# Design review: a minibinder against ribosomal protein bS20

The target was bS20 from Thermotogae, an RNA-binding protein of the small ribosomal subunit. Every structure and outcome described here was predicted by computation, and none was tested experimentally.

Target sequence: MPNNASAKKRVRQTAKKTMMNKAVRTKFRNASKKLYKAIEEGEDPKLVSSMLSEVYSTLDKAAKSGTIHKNTASRKKARLTSKVKTYVETRG

Starting design, 85 residues: NEALEDTEEAIEFARADNKILENQTRQRIQRAKREHGPDSPATLRAIRRIEREFRRRHAAFKRLMRRLKRRKARGEAEEAAEASQ

In silico complex, binder last:
């Protein structure tokens, strides 16, 4: 009996958190996809470098919100930075 | 489906990697031409070596893409099956 109201509140809060985590994850995936596509299409290195900054922001937000572990965010940042650096150096 | 989205991201990541490989290969060939002259026997030997290495890495990329596309197709079939119930 006492747990019904608390259980309903916990369900609403869990659903809200799940929805917010999905939105944060979607922002990261969309920003990453745009970056990968720009590289694949051979876009200007300055544009690609600016897109990396956006992806960093989405990864930082995801780590801060707990959507992904901070170690995962750091690993993804390092991988993306290396890829963009190589692209800029080799695009010529 | 998060697994399906992860697979789609891996596909795009692999395509970007292959584009970078193409750029690197082009630059290595151009460097060989600058260093030894565009038509010298040394340049031709270097180009053959560079192209062999590219073909090996590109074949690995194609194998990865086949694997990822099969995984994506399975994920899409699972989603369709679940939606039909």
């Amino acid at each position: 009996m006492p747990n019904n109201a608390s259980a309903k509140k916990r369900v609403r809060q869990t659903a809200k958190k799940t929805m917010m985590n999905k939105a944060v994850r979607t922002k990261f995936r969309n920003a990453s996809k745009k970056l990968y596509k720009a590289i694949e299409e051979g876009e200007d290195p300055k544009l690609v470098s600016s897109m990396l900054s956006e992806v960093y922001s989405t990864l930082d937000k995801a780590a801060k919100s707990g959507t992904i572990h901070k170690n995962t965010a750091s690993r993804k940042k390092a991988r993306l930075t290396s890829k963009v650096k190589t692209y800029v150096e080799t695009r010529g | 489906n998060e697994a399906l989205e992860d697979t789609e991201e891996a596909i795009e990541f692999a395509r970007a990697d292959n584009k970078i490989l193409e750029n690197q290969t082009r630059q290595r060939i151009q460097r060989a031409k600058r260093e030894h002259g565009p038509d010298s026997p040394a340049t031709l030997r270097a180009i053959r070596r560079i192209e062999r290495e590219f073909r090996r890495r590109h074949a690995a990329f194609k194998r990865l893409m086949r694997r990822l596309k099969r995984r994506k197709a399975r994920g899409e079939a699972e989603e369709a099956a679940e939606a039909s119930q």

The starting design lay against the target along its first helix. Near the beginning of that helix, binder Glu5 and Asp6 formed salt bridges with target Arg29. In the middle, binder Glu9, Glu12, Phe13 and Ala16 surrounded target Tyr36, while binder Asp17 paired with target Lys83. Farther along, binder Ile20 nestled among target Ile39, Lys83, Thr86 and Tyr87, and the next turn reached target Thr90. Each step below was made on the best design so far, called the baseline, and compared with it.

## The helix face opposite target Arg29 and Tyr36

Step 1 was D6G+E9A+F13Y. Binder Asp6 had paired with target Arg29, Glu9 had rested on target Tyr36, and Phe13 had touched target Tyr36, Arg79 and Lys83. Basically, the swaps pushed predicted binding sharply downward, and they were dropped. The variant could not be placed reliably on the target. Glycine both removes a charge and tends to loosen a helix, which may have contributed, but no swap was isolated.

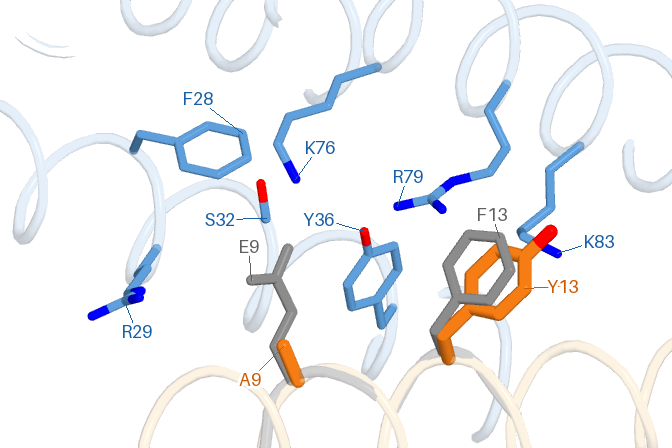
Binder swaps F13Y and E9A, with old side chains in gray and new ones in orange, near target Arg29, Tyr36, Arg79 and Lys83 in blue. These views use one predicted model apiece and draw its polar contacts as dashes; only those that persist from model to model count as bonds in the text.

Step 2, D6Y+E9L+N23S, replaced the same two acids along with binder Asn23, which had leaned on target Thr90. Per the model, the combination probably lowered affinity a great deal, so the start remained the baseline. Again no dependable pose emerged. Both variants had removed two negative charges facing a basic surface, a plausible shared cause.

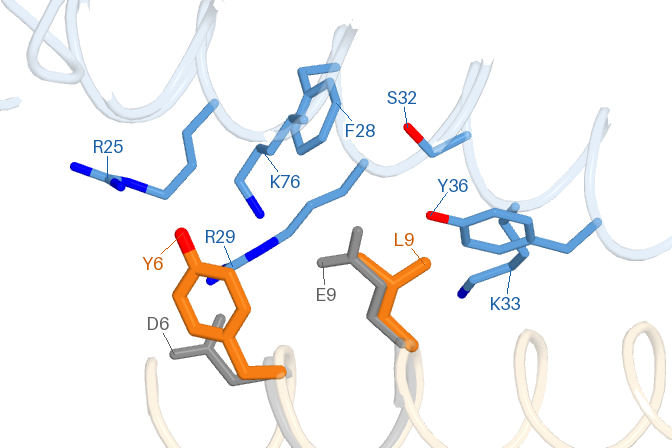
Binder swaps E9L and D6Y, with target Arg25, Arg29, Lys33 and Tyr36.

Step 3 was E8I, at a binder glutamate with no lasting target contact. Per the run, the swap appeared neutral for predicted binding, and it was not kept. The isoleucine found no steady partner either, suggesting that an acid outside the contact face was dispensable.

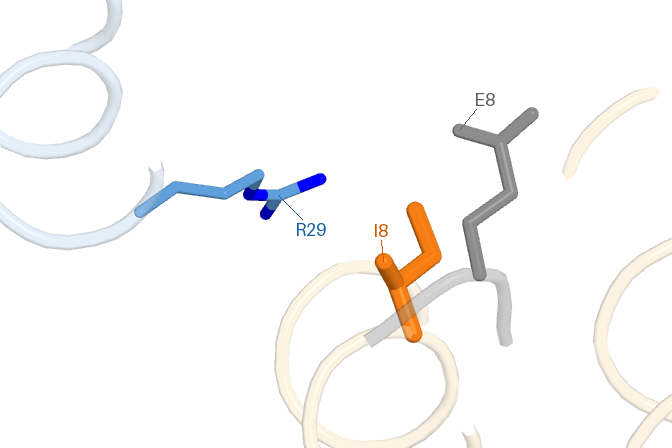
Binder swap E8I, with target Arg29.

Step 4, E12F+F13E, made an acid and a ring trade places. Binder Glu12 had touched target Tyr36 while sitting near the like charge of target Glu40, and Phe13 had lain against target Tyr36, Arg79 and Lys83. The exchange pushed predicted binding upward and became the baseline.

The binder shifted, setting its Phe12 against target Lys33 and Tyr36, while its Glu13 touched target Tyr36 and paired with Arg79. New salt bridges also joined binder Glu9 to target Arg29 and binder Asp17 to target Arg79. The pair of swaps probably relieved a repulsion and put the acid where it had a positive partner, though their shares could not be separated.

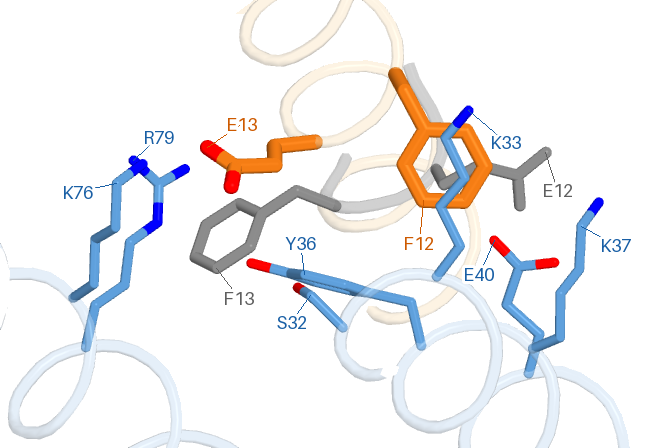
Binder swaps F13E and E12F, with target Lys33, Tyr36, Glu40 and Arg79.

## Target Arg25, Arg29 and the neighboring surface

Step 5 was E2D+D6Y. Binder Glu2 had formed a salt bridge with target Arg25, and binder Asp6 another with target Arg29. Modelled affinity fell steeply, and the baseline stood. Asp2 held no steady contact, and Tyr6 only grazed target Arg25 and Thr67. Target Tyr36 gained a hydrogen bond from binder Asp17 but lost its packing with binder Glu13. The likely cost was the two salt bridges, since aspartate has less reach than glutamate and tyrosine carries no charge.

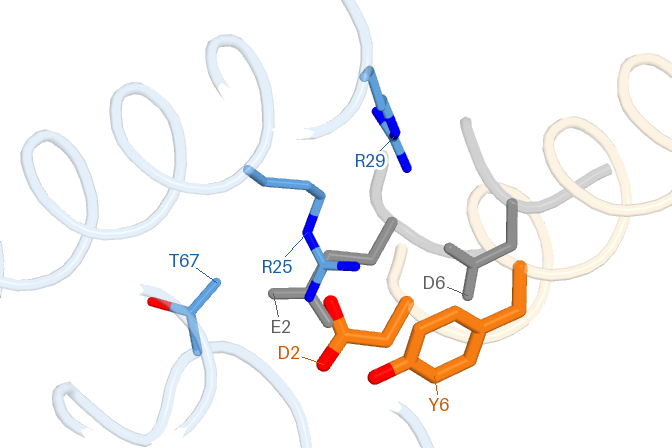
Binder swaps E2D and D6Y, with target Arg25, Arg29 and Thr67.

Step 6 was E5Q+R31Y. Binder Glu5 had bridged target Arg25 and Arg29, whereas binder Arg31 had merely brushed target Thr90. Per the run, the pair appeared to compromise predicted binding, and it was set aside. Gln5 lay against target Arg25 and hydrogen-bonded to it, and Tyr31 had no regular partner. Binder Glu9 picked up a salt bridge to target Arg25, but binder Asp6 lost its bridge to target Arg29, and binder Glu13 came off target Tyr36. A neutral amide may have been a weak substitute for an acid serving two arginines, although R31Y could also have mattered.

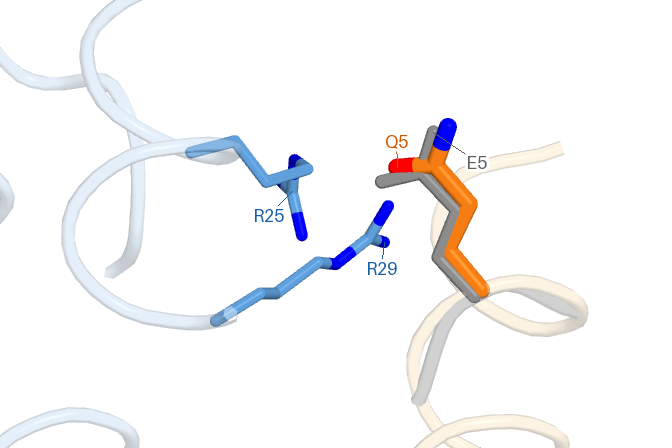
Binder swap E5Q, with target Arg25 and Arg29.

Step 7, E5Y+E13W, replaced that same Glu5 and binder Glu13, the partner of target Tyr36 and Arg79. Basically, the swaps drove predicted binding far down, and neither was retained. There was no trustworthy pose to inspect. Putting bulky rings in place of acids plausibly weakened the attraction to two basic patches at once.

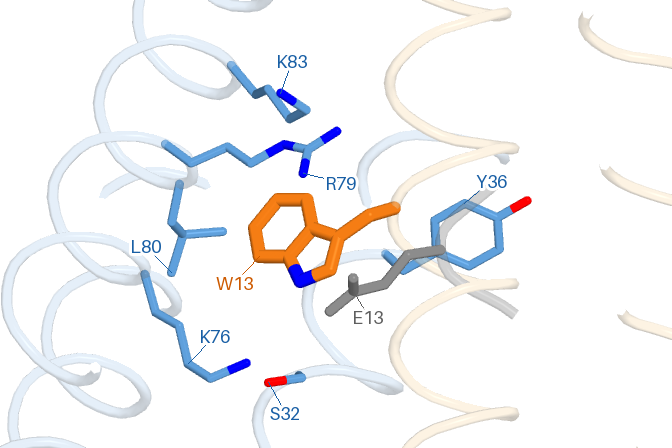
Binder swap E13W, with target Tyr36, Lys76, Arg79 and Lys83.

Step 8, E5Y+F12D, again changed the acid facing target Arg25 and Arg29, this time with binder Phe12, which had covered target Lys33 and Tyr36. Per the model, this probably lowered affinity, leaving the step 4 design as baseline. In a shifted pose, Tyr5 rested on target Lys22 and Arg25, while Asp12 touched target Lys33 and paired with Arg29. Binder Glu8 also bridged to that arginine, and binder Asp6 and Glu9 moved their salt bridges from it to target Arg25. The rearranged ion pairs apparently did not make up for losing the acid at position 5, the ring at position 12, or both.

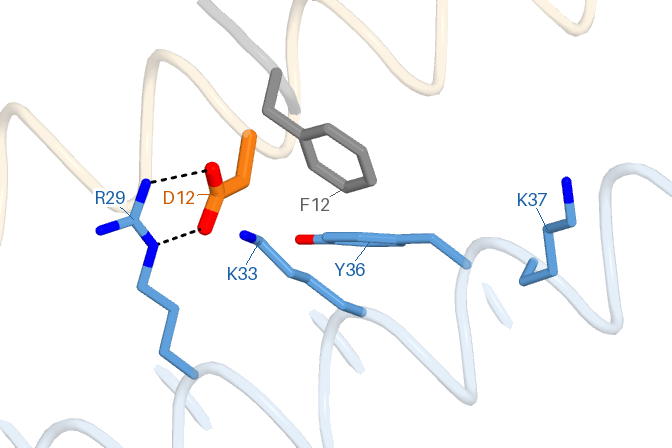
Binder swap F12D, with target Arg29, Lys33, Tyr36 and Lys37.

## Around target Glu40, Lys83 and Thr90

Step 9 was A16N+K19H. Binder Ala16 had sat against target Tyr36, and binder Lys19 against target Glu40. The swaps appeared to compromise predicted binding severely and were discarded. No pose could be assigned with confidence. Asparagine may have been too large and polar for the alanine's space, and a mostly neutral histidine would complement the target's acid less well than lysine.

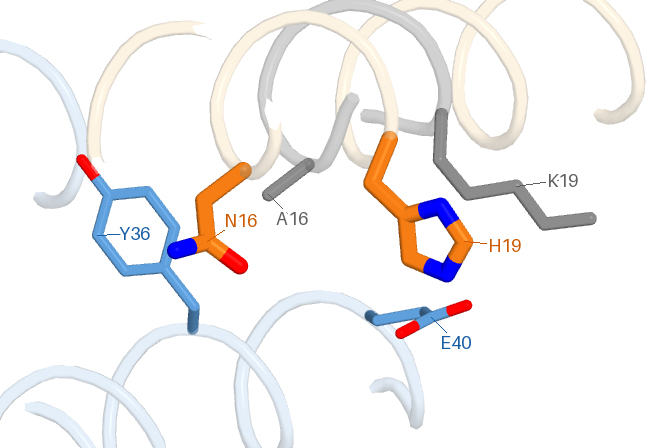
Binder swaps K19H and A16N, with target Tyr36 and Glu40.

Step 10 was D17Y, at a binder aspartate that had formed salt bridges with target Arg79 and Lys83. Basically, this swap pushed predicted binding upward, and it joined the baseline.

Tyr17 itself made no steady contact, but the pose moved. Binder Glu13 settled against target Lys83, binder Glu5 against target Arg29, and binder Glu8 paired with target Lys33. Meanwhile binder Glu5 lost its bridge to target Arg25, and binder Glu9 left target Arg29. The gain belonged to this swap alone, yet the contacts did not clearly explain it. The helix may simply have seated better.

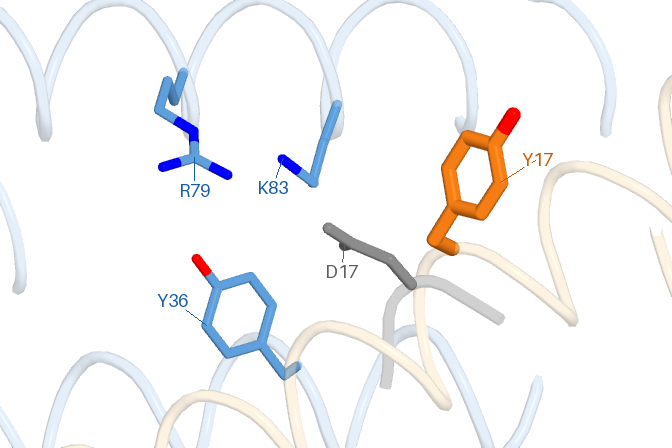
Binder swap D17Y, with target Tyr36, Arg79 and Lys83.

Step 11 was E13W+R15K. Binder Glu13 had by then been touching target Tyr36 and bridging both Arg79 and Lys83, and binder Arg15 had rested on target Glu40. Per the model, affinity probably dropped a long way, and the baseline was unchanged. The variant had no convincing placement. Because R15K preserved the charge and tryptophan had also featured in step 7, E13W was the likelier cause, though it was never tried alone.

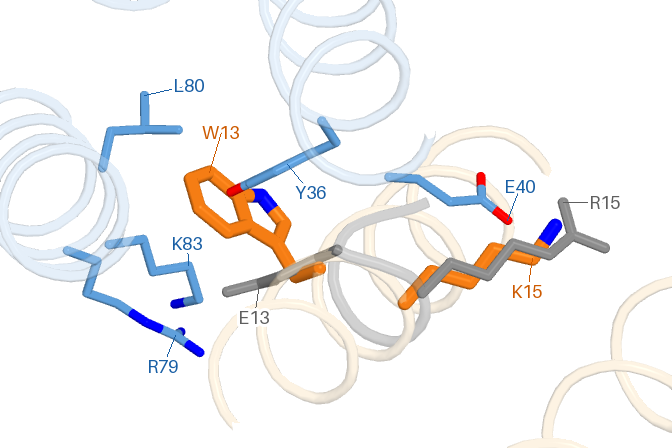
Binder swaps E13W and R15K, with target Tyr36, Glu40, Arg79 and Lys83.

Step 12 was F12M+Q27V. Binder Phe12 had lain across target Lys33, Tyr36 and Lys37, while binder Gln27 had touched target Thr90 and hydrogen-bonded to the backbone of target Glu89. Per the run, the pair appeared to boost predicted binding, and both swaps were carried forward.

Met12 covered the same patch as the ring had, and Val27 stayed on target Thr90. Hydrogen bonds formed from binder Glu13 to target Tyr36 and from binder Arg26 to the backbone of target Thr90. Binder Glu2 and Glu13 stopped packing against target Arg25 and Lys83, respectively, and binder Glu8 lost its salt bridge. Methionine, like phenylalanine, suits the hydrocarbon stems of lysines, and the new hydrogen bonds may have helped, but neither swap could be credited individually.

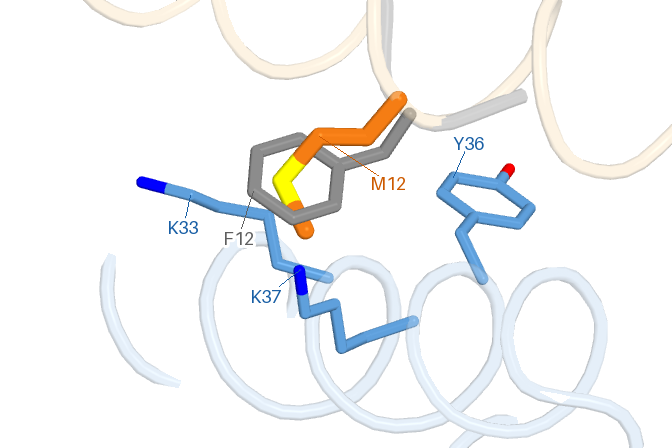
Binder swap F12M, with target Lys33, Tyr36 and Lys37.

## Both flanks of target Tyr36

Step 13 was D6Y+E13D+K19I. Binder Asp6 had paired with target Arg29, Glu13 had packed and hydrogen-bonded with target Tyr36, and Lys19 had touched target Glu40. Together the swaps pushed predicted binding downward, and none was kept. Asp13 preserved the tyrosine contacts and bridged target Arg79 and Lys83, but Tyr6 only skimmed target Lys76, which now paired with binder Glu9. Ile19 met target Ile39 and Glu40 as binder Ile20 lost its hold on that isoleucine. The losses at binder positions 6 and 20 may have outweighed the added salt bridges.

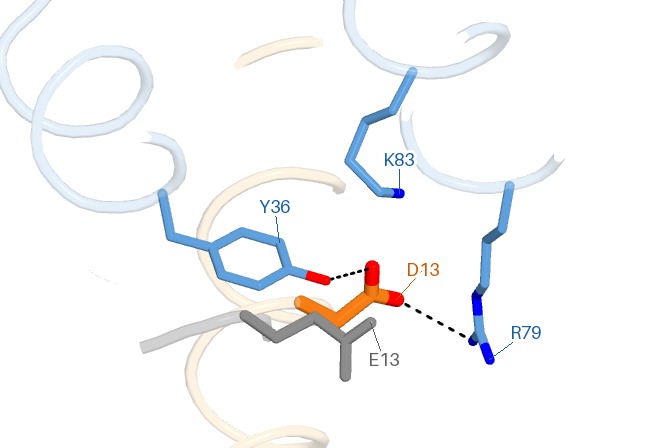
Binder swap E13D, with target Tyr36, Arg79 and Lys83.

Step 14 was E2Y+A16L. Binder Glu2 had bridged target Arg25 and Arg29, and binder Ala16 had fitted against target Tyr36 and Ile39. Per the model, the swaps probably cut affinity heavily, so the step 12 design stayed. The pose was too uncertain to read. Lost charge pairing at position 2 would agree with step 5, and crowding at position 16 with step 9, so either could have been responsible.

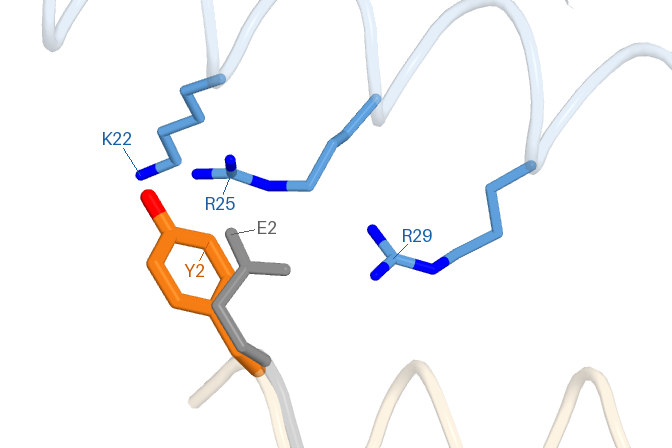
Binder swap E2Y, with target Lys22, Arg25 and Arg29.

Step 15 was E5Q alone. In this baseline, binder Glu5 had rested against target Arg29 without a salt bridge. The swap appeared neutral for computed binding and was not adopted. Gln5 kept that contact and added a hydrogen bond to the same arginine. The charge here seemed dispensable in this pose, so the decline in step 6 may have reflected either the earlier pose or the accompanying R31Y.

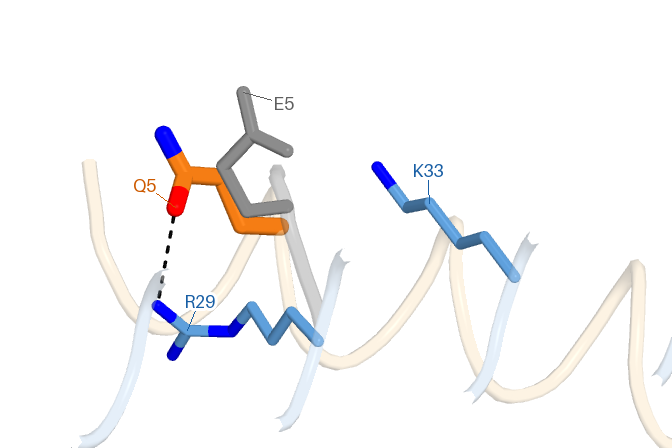
Binder swap E5Q, with target Arg29 and Lys33.

Step 16 was E8I+E9N+M12F. Binder Glu8 had made glancing contact with target Lys33, Glu9 had leaned on target Arg29 and Lys33, and Met12 had spanned target Lys33, Tyr36 and Lys37. Basically, the swaps pushed predicted binding upward, making this the baseline. Ile8 stayed peripheral and Phe12 took over the methionine's patch, while Asn9 hydrogen-bonded to target Ser32 and the backbone of target Arg29. Those bonds from a short amide offered a plausible explanation, particularly as E8I had been neutral earlier, but the restored ring may also have contributed.

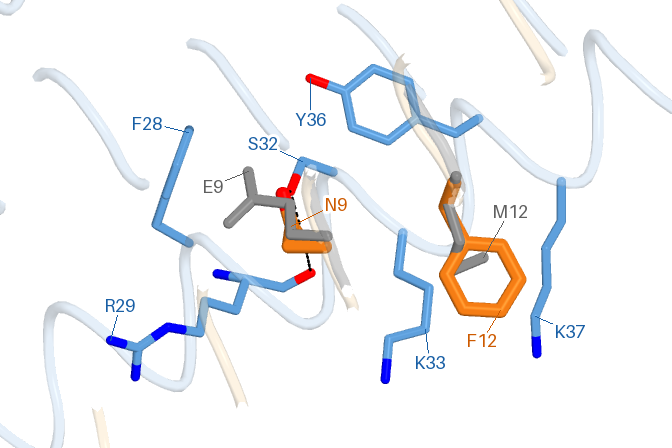
Binder swaps E9N and M12F, with target Arg29, Ser32, Lys33, Tyr36 and Lys37.

## The whole interface

The step 16 design was the best overall, with a confidently modelled interface and far better predicted binding than the start. Its net changes were E8I+E9N+E12F+F13E+D17Y+Q27V, and its Tyr17 now lay against target Arg79 and Lys83.

Final design: NEALEDTINAIFEARAYNKILENQTRVRIQRAKREHGPDSPATLRAIRRIEREFRRRHAAFKRLMRRLKRRKARGEAEEAAEASQ

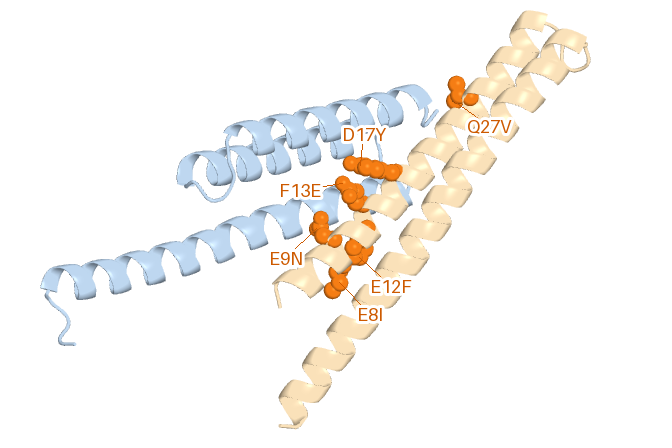
The whole final complex, with the target in pale blue, the binder in pale orange and side chains that differ from the start as orange spheres.

The predictions favored a helix with acids at binder positions 2 and 6, facing target Arg25 and Arg29, and a short hydrogen-bonding residue at 9. Around target Tyr36, they favored phenylalanine or methionine at binder position 12, glutamate at 13 and alanine at 16. Tyrosine outperformed aspartate at 17, the only gain traced to a single swap. The best design also kept binder Arg15 and Lys19 beside target Glu40, placed binder Val27 on target Thr90, and retained the well-packed Ile20, which was never varied. Binder position 8 tolerated isoleucine, and position 5 accepted glutamine in the later pose.

The predictions disfavored shortening or removing the acid at binder position 2, removing the one at 6, and placing tyrosine at 5, an acid at 12, a large aromatic at 13 or a bigger side chain at 16. Variants that replaced binder Lys19 also fared worse. All of these cautions came from combined swaps, so each remained an inference about the individual position.